An arginine on a helix, surrounded by a lysine and two methionines, gave this site its character: positive charge right beside greasy surface. It belongs to a CYTH domain-containing protein from unclassified Acidobacteriota, and the binder was an antibody Fv. All the structures and binding changes here were predicted by computer, and none was checked by experiment.

Target: MTTSLRAVISAEICAKLKALGYARSNRIRLYGEEYEVVSDPFGKDDGVAVEVTTAKERTPRTLKLPKMILRMVSQSRKAA

Starting binder: VH: QVQLVQSGGGLVQPGGSLRVSCAASGFISNHHPMDWVRQAPGKGFEWVGRSMLVPNSYTTEYAASVRGRFTISRHTSEDLLYLELNTVKTEDTAVYFCARQAAESPENDGDGDQFDIWGQGTMVTVSS VL: DIQMTQSPSSVSASVGDRVIITCRASQGIGKDLAWYQQKPGRAPRLLIYDASSLQSGVPSRFSGRGSGTEFTLTINSLQPEDFATYYCQQSDGIRFTFGGGTKVEIK

In silico complex, binder last:
């Protein structure tokens, strides 16, 4: 049975990712491309992802976020 | 061909300021986190800081030893990375390298964070 | 910050020898570990990333292994051009840290 490729992430991590700009309806620039975010952040494999579209491709696809983004939002300590 | 070419550096007195520069060629630098790493004479490496693109801007991170004294910035259209050293101390004497993280397309397995391209290094000497 | 302890600090070896360099992390870092080679007056060269993946253009006599807290770089048949200092580097945290280095001297 194929389950969702998406894992649930904590509300805190999800909120932090949204605060960085990975939120539904935002346009983001990543890897030199412009995307429109069409889902909330979710877990994928050992990382995090969002669903996106582009001007050329309106069918949503998964965009895996850089490891450093996950590291930034996973820190529990506030910046000094 | 992909390379990082550094410039700047030299001699500066304690408490002074200096800027070192890093020019990327052969790739689009805002696709990659870009870091500064230093090596004191005869010593190992110390990570200095990073500039990284997030949807709303460039974010920066610094080693504790330089936070509040050093500033990393980028020129938005020129593939240039800067390190401004302010209020320098003798322990800041080092060769400063810029380095590119091997960040890749989201379509690739395994995001990179290793330094696959390094600049040639720029010597900064802090001496009275 | 995650501390990286590298051993030995130096080793003398002959051409053809197998050299093993160890790196230990102060906490688990998964496989977020890279190895670099540096020759005097030069910038470092990436050898191994993700603990065991060989960088393009690096000879297959170099290999890496490990996960968690203990990692090794192996040079299987030391060549004259392998005289250099070797460094490990963790990328598990936001702030990267390096091992203290291992100087490999050709006798």
């Amino acid at each position: 049975m194929t389950t969702s490729l998406r894992a649930v992430i904590s509300a805190e991590i999800c909120a932090k990712l949204k605060a960085l700009g990975y939120a539904r309806s935002n346009r983001i620039r990543l890897y030199g491309e412009e995307y429109e975010v069409v889902s909330d952040p979710f877990g994928k494999d050992d990382g995090v992802a969002v669903e996106v579209t582009t001007a050329k491709e309106r069918t949503p696809r998964t965009l895996k976020l850089p490891k450093m983004i996950l590291r930034m939002v996973s820190q529990s300590r506030k910046a000094a | 061909q992909v390379q990082l070419v550094q410039s700047g550096g030299g001699l500066v007195q304690p408490g002074g300021s200096l800027r070192v520069s890093c020019a990327a060629s052969g790739f689009i630098s805002n696709h990659h986190p870009m870091d500064w790493v230093r090596q004191a004479p005869g010593k190992g490496f110390e990570w200095v800081g990073r500039s990284m693109l997030v949807p709303n801007s460039y974010t920066t991170e610094y080693a504790a030893s330089v936070r509040g004294r050093f500033t990393i910035s980028r020129h938005t259209s020129e593939d240039l990375l800067y390190l401004e050293l302010n209020t320098v101390k003798t322990e800041d004497t080092a060769v400063y390298f810029c380095a590119r993280q091997a960040a890749e397309s989201p379509e690739n397995d395994g995001d990179g964070d290793q330094f696959d391209i390094w600049g040639q290094g720029t010597m900064v000497t802090v001496s009275s | 910050d995650i501390q990286m302890t590298q051993s030995p600090s130096s080793v003398s070896a002959s051409v053809g020898d197998r050299v093993i360099i160890t790196c230990r992390a102060s906490q688990g870092i998964g496989k977020d570990l890279a190895w670099y080679q540096q020759k005097p007056g030069r910038a470092p060269r990436l050898l191994i990333y993700d603990a065991s993946s060989l960088q393009s253009g690096v000879p297959s006599r170099f290999s890496g292994r490990g996960s968690g807290t203990e990692f090794t770089l192996t040079i299987n048949s030391l060549q004259p051009e392998d005289f250099a200092t070797y460094y490990c580097q963790q990328s598990d945290g936001i702030r990267f840290t390096f091992g203290g280095g291992t100087k490999v001297e050709i006798k």

Numbering runs sequentially along each chain. Binder residues are marked heavy-chain or light-chain, and the rest are the target's. At the start, the light chain gathered around Arg71 and its helix, while heavy-chain loops reached Leu20, Tyr22 and Tyr31. Each variant was built on the best design so far, the parent.

The first variant combined heavy-chain H31D with light-chain I94V. The histidine had rested on Tyr31 and Gly32, and the isoleucine on Arg71 and Met72. Together, the swaps tightened predicted binding and were kept. The aspartate formed a salt bridge with Arg29, while the valine held the old contacts and added Gln75. The charge pairing is a plausible cause, though neither swap was tested alone.

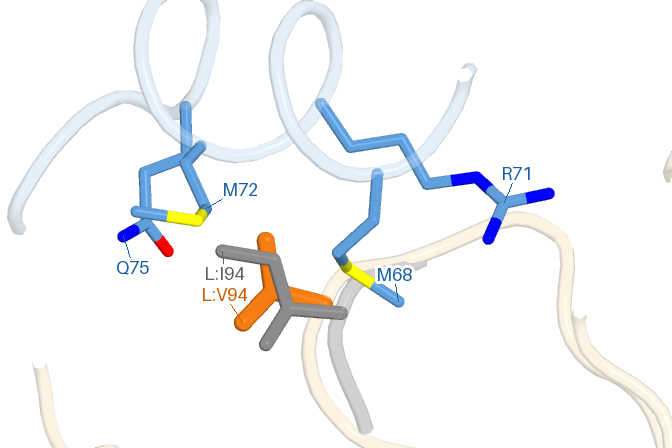
Light-chain I94V near Arg71, Met72 and Gln75, with the old side chain gray, the new one orange and target residues blue. Dashes in these pictures mark polar contacts in a single prediction; the text follows the consensus of the predictions, so the two can differ.

Heavy-chain P55R/N56S came with light-chain D32K. The proline had lain against Gly21, Tyr22 and Ile28, the asparagine had hydrogen-bonded to the Ala19 and Leu20 backbone, and the aspartate had paired with Lys67 and Arg71. These swaps weakened predicted binding greatly, and the model could not place the binder reliably. A lysine facing two positive charges is an obvious suspect, but only one of three.

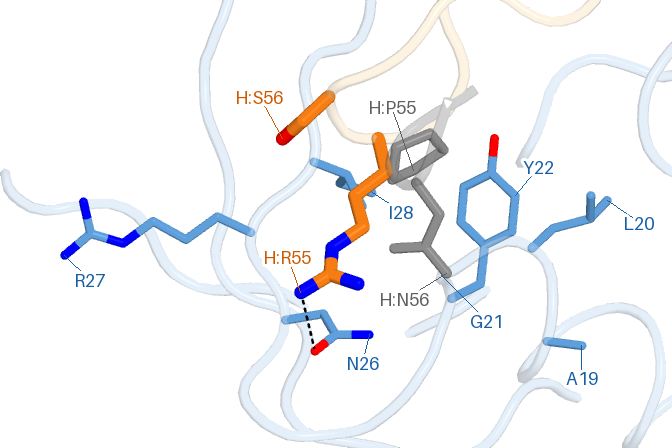
Heavy-chain P55R/N56S beside Ala19, Leu20, Tyr22 and Ile28.

Heavy-chain P55R was then tried alone, replacing the same nestled proline. The result was probably a weaker binder than the parent. Arginine found backbone partners at Tyr22, Arg27 and Arg29, but the binder shifted, losing the Arg29 salt bridge and the hydrogen bonds of heavy-chain Asn56. The long side chain seemed to fit only at its neighbors' expense.

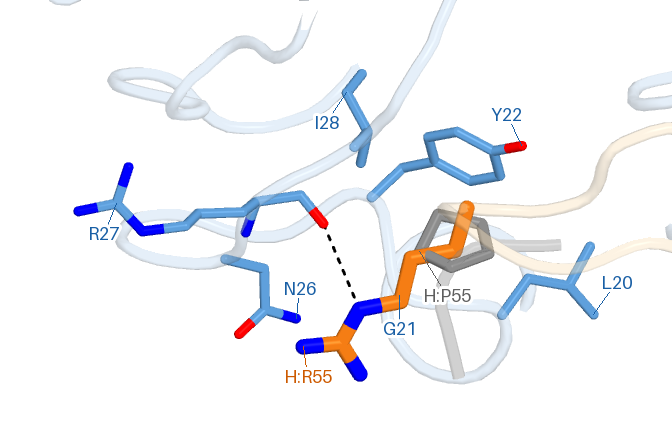
Heavy-chain P55R among Gly21, Tyr22, Asn26, Arg27 and Ile28.

Light-chain F96E replaced a ring that sat against Met68. This variant lost to the parent on predicted affinity. Glutamate hardly reached the methionine, suggesting that this spot needs nonpolar cover despite the positive charges nearby.

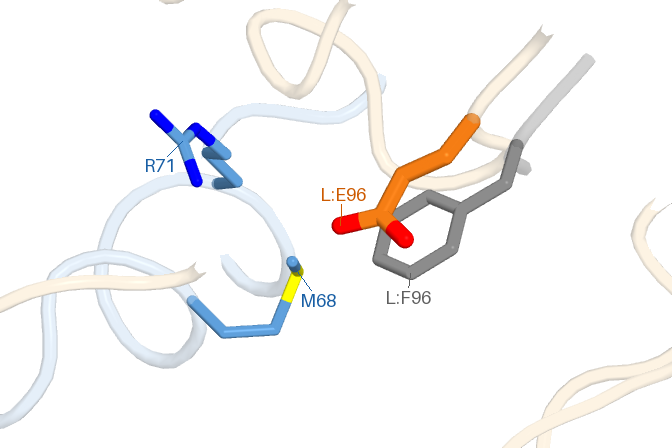
Light-chain F96E with Met68 and Arg71.

Light-chain D92N neutralized an aspartate whose backbone hydrogen-bonded to Arg71. The variant showed essentially unchanged binding in the model. Asparagine kept that bond, as expected of a contact made by the main chain.

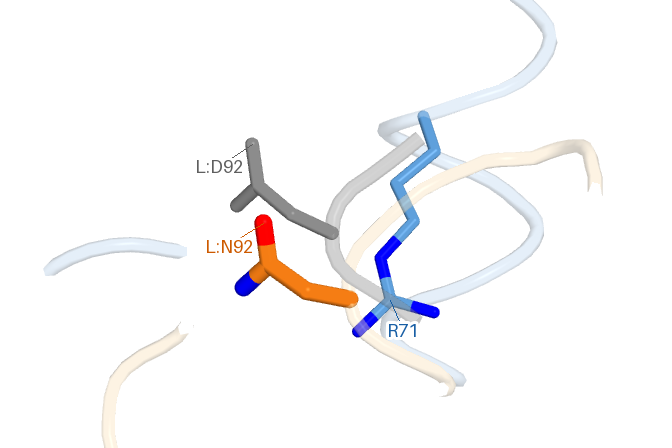
Light-chain D92N next to Arg71.

Heavy-chain S57F enlarged a serine that had no consistent contact with the target. Carrying it, the binder improved in predicted binding and became the new parent. The ring settled against Leu20, probably burying hydrophobic surface that serine had left unused.

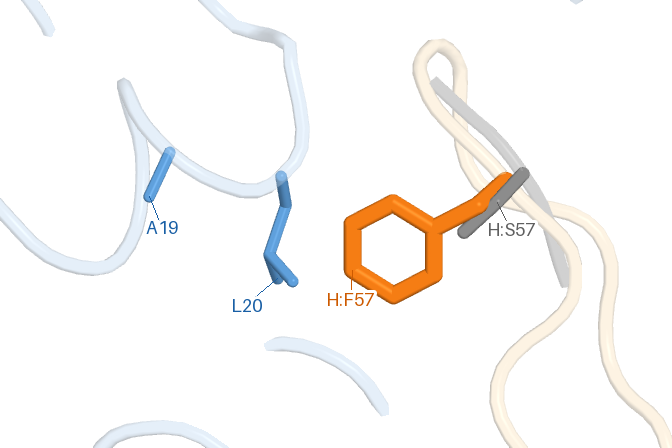
Heavy-chain S57F near Ala19 and Leu20.

Heavy-chain P55G/P106E removed two prolines, the one beside Tyr22 and another resting on Tyr31. The pair loosened predicted binding. Glycine bonded to Tyr22 through its backbone, but glutamate found no lasting partner, and the binder moved, pulling heavy-chain Asn56 off Ala19 and Leu20. Either swap could have unsettled the fit.

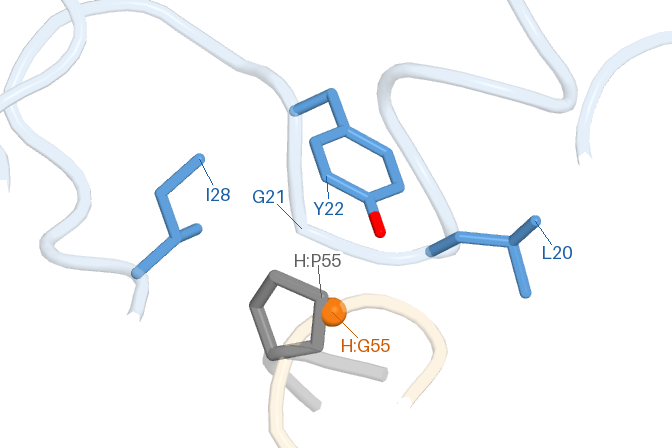
Heavy-chain P55G with Leu20, Gly21, Tyr22 and Ile28.

Heavy-chain P55G returned, this time with light-chain G93S, at a glycine that only grazed Met68 and Arg71. The modelled effect was to leave binding about as it was, so the parent stayed. The new glycine made backbone bonds to Tyr22 and Arg29, perhaps offsetting the lost packing and Arg29 salt bridge, while serine remained peripheral. That pointed toward P106E in the previous loss, without proving it.

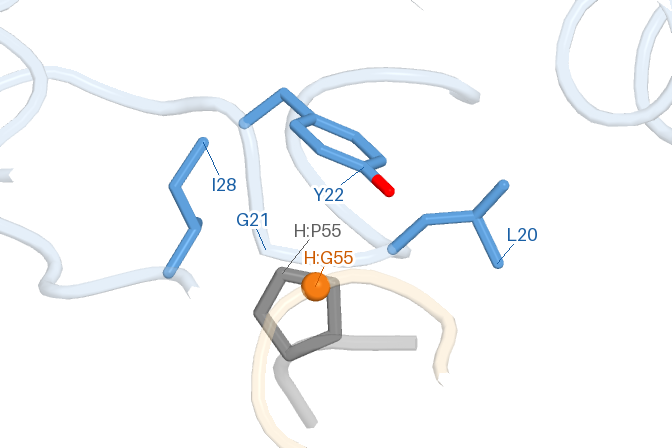
Heavy-chain P55G shown against Gly21, Tyr22 and Ile28.

Heavy-chain N56I replaced the asparagine that touched Leu20 and hydrogen-bonded to its backbone and that of Ala19. This was probably a far weaker binder than the parent. Isoleucine touched only Gly21, and both bonds vanished, so the loop appeared to have lost an anchor.

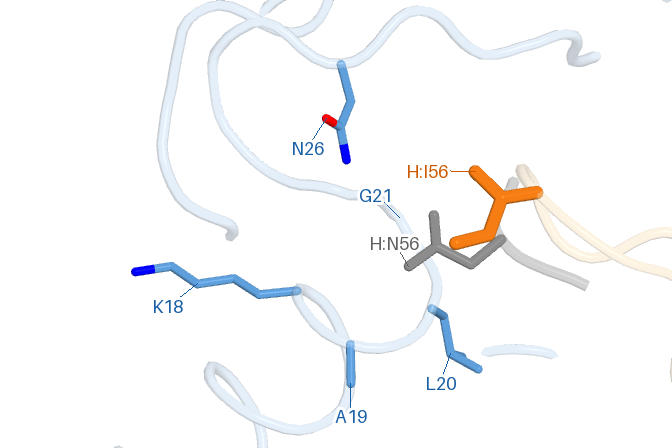
Heavy-chain N56I beside Ala19, Leu20 and Gly21.

Light-chain S91R changed another residue whose backbone bonded to Arg71. It roughly tied with the parent on predicted affinity. The bond survived, again suggesting indifference to the side chain, although heavy-chain Asp113 lost a salt bridge to Lys67.

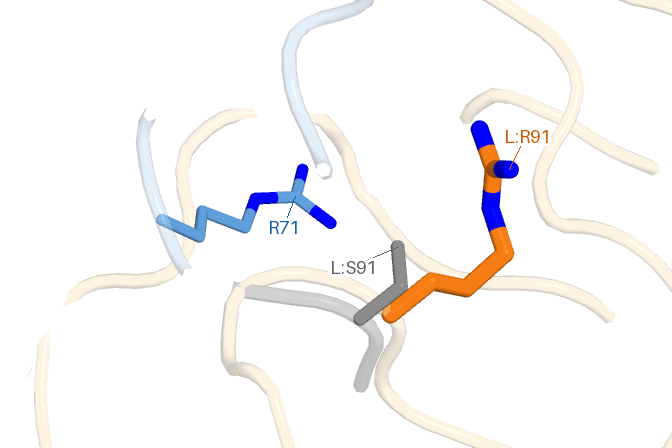
Light-chain S91R next to Arg71.

Heavy-chain E104D was paired with light-chain D92E. The glutamate had lain along Pro66 and Lys67, hydrogen-bonding to the lysine's backbone, and the aspartate held its backbone bond to Arg71. The variant showed little change in computed binding and was set aside. The shortened side chain merely brushed Tyr31, while the lengthened one kept the Arg71 bond. New packing elsewhere, on Leu63 and Met68, may have compensated.

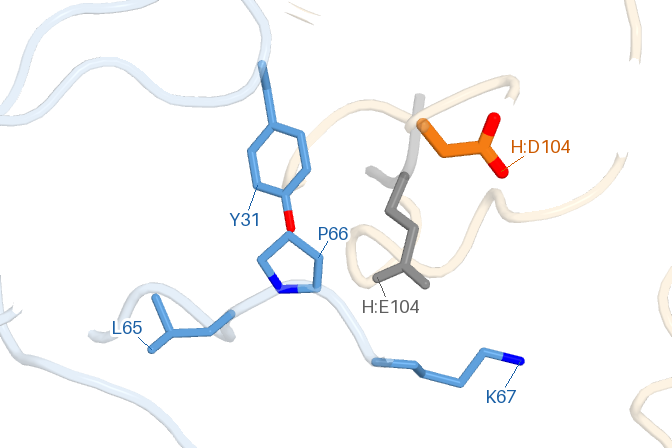
Heavy-chain E104D near Tyr31, Pro66 and Lys67.

Next came heavy-chain N56I/D113G with light-chain G93S. These replaced the asparagine at Ala19 and Leu20, an aspartate bridging Lys67 and Arg71, and the glycine skimming the helix. The binder improved in predicted binding, and all three swaps were carried forward. This time isoleucine kept the backbone bond to Leu20 and packed against both Leu20 and Gly21. Neither the new glycine nor the serine made steady contact, but heavy-chain Glu104 and Asp109 gained hydrogen bonds to Met68 and Lys67. Glycine may have let that loop resettle, though the contacts do not explain why isoleucine fared so differently in this company.

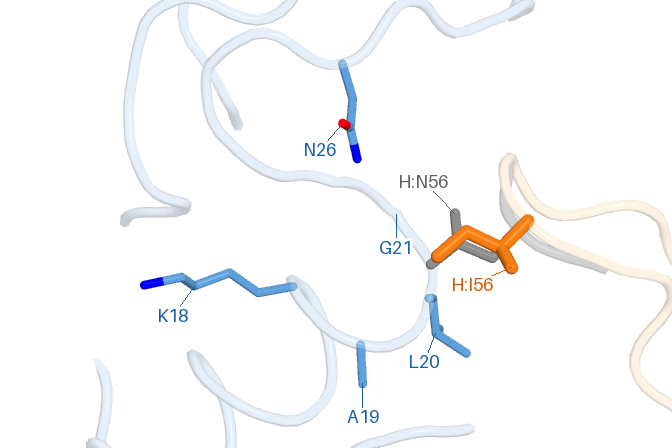
Heavy-chain N56I shown with Ala19, Leu20 and Gly21.

Heavy-chain T59Y/P106L and light-chain S91D altered residues touching Met72, Tyr31 and Arg71, respectively. Added to the new parent, they loosened predicted binding. All three contacts persisted and tyrosine even reached Leu20, but heavy-chain Glu104 lost its bond to Met68. The contacts offer little further explanation.

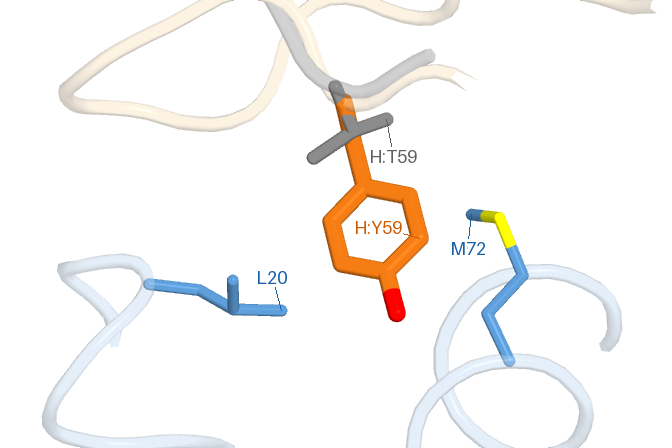
Heavy-chain T59Y with Leu20 and Met72.

Heavy-chain V54W/I56L/P106L changed two residues lying on Leu20 and the proline on Tyr31. The combination weakened predicted binding. The leucine replacing proline gained extensive contacts from Leu30 to Lys64 and Pro66, but the binder shifted. Tryptophan lay on Arg29, the other leucine lacked the Leu20 backbone bond, and heavy-chain Phe57 left Leu20. The new contacts apparently did not repay that disruption.

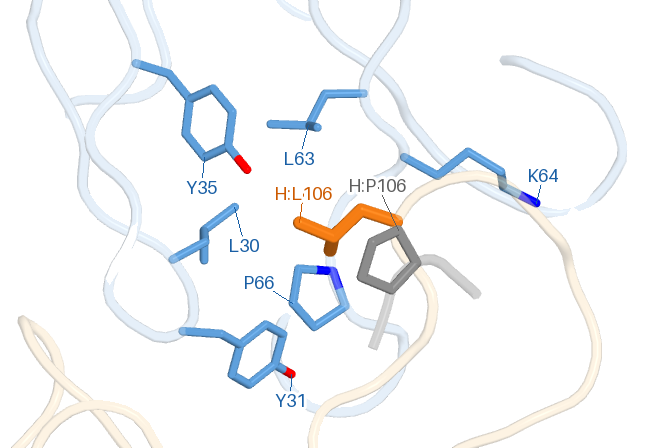
Heavy-chain P106L among Leu30, Tyr31, Leu63, Lys64 and Pro66.

Heavy-chain P106S came with light-chain V94I, changing the proline on Tyr31 and reverting the valine that touched Arg71, Met72 and Gln75. This was probably a weaker binder than the parent. Serine still touched Tyr31, and Gln75 traded its hydrogen bond with heavy-chain Glu61 for bonds to the light-chain backbone. Lost proline rigidity may have mattered, but the swaps were not separated.

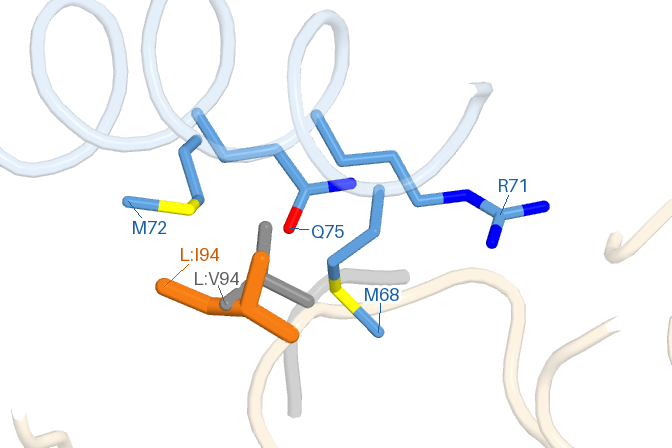
Light-chain V94I near Met68, Arg71, Met72 and Gln75.

The best design overall carried heavy-chain H31D/N56I/S57F/D113G and light-chain G93S/I94V. It was predicted to bind far better than the start, with a confidently modelled interface.

Final binder: VH: QVQLVQSGGGLVQPGGSLRVSCAASGFISNDHPMDWVRQAPGKGFEWVGRSMLVPIFYTTEYAASVRGRFTISRHTSEDLLYLELNTVKTEDTAVYFCARQAAESPENDGDGGQFDIWGQGTMVTVSS VL: DIQMTQSPSSVSASVGDRVIITCRASQGIGKDLAWYQQKPGRAPRLLIYDASSLQSGVPSRFSGRGSGTEFTLTINSLQPEDFATYYCQQSDSVRFTFGGGTKVEIK

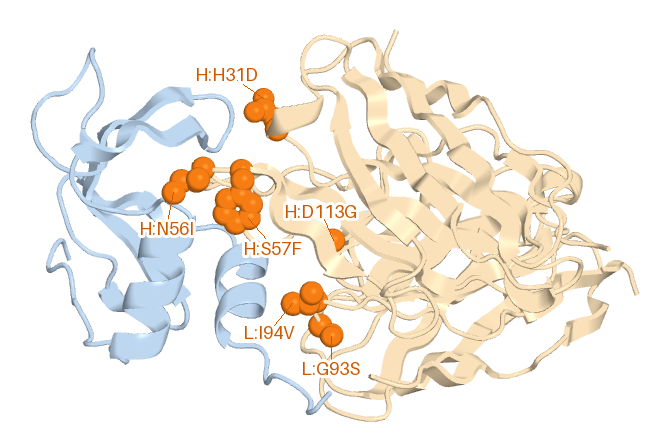
The final complex, with the target pale blue, the binder pale orange and side chains that differ from the start as orange spheres.

For this target, the predictions favor nonpolar cover on its greasy patches: light-chain Phe96 and heavy-chain Met52 on Met68, light-chain Val94 on Met72, and heavy-chain Phe57 on Leu20. Heavy-chain position 56 did best when it kept its backbone bond to Leu20, and isoleucine worked there only alongside other swaps. Acids suited the positive residues, with heavy-chain Asp31 facing Arg29 and light-chain Asp32 facing Lys67 and Arg71, although heavy-chain Asp113 was dispensable in one combination. Light-chain positions 91 and 92 held Arg71 through their backbone and tolerated different side chains.

The predictions argue against glutamate at light-chain position 96, arginine at heavy-chain position 55 and, less certainly, lysine at light-chain position 32. They also favor keeping heavy-chain Pro106 on Tyr31, since every variant that replaced it fared worse, though always with other swaps present. New contacts that came with a shifted binder never paid off.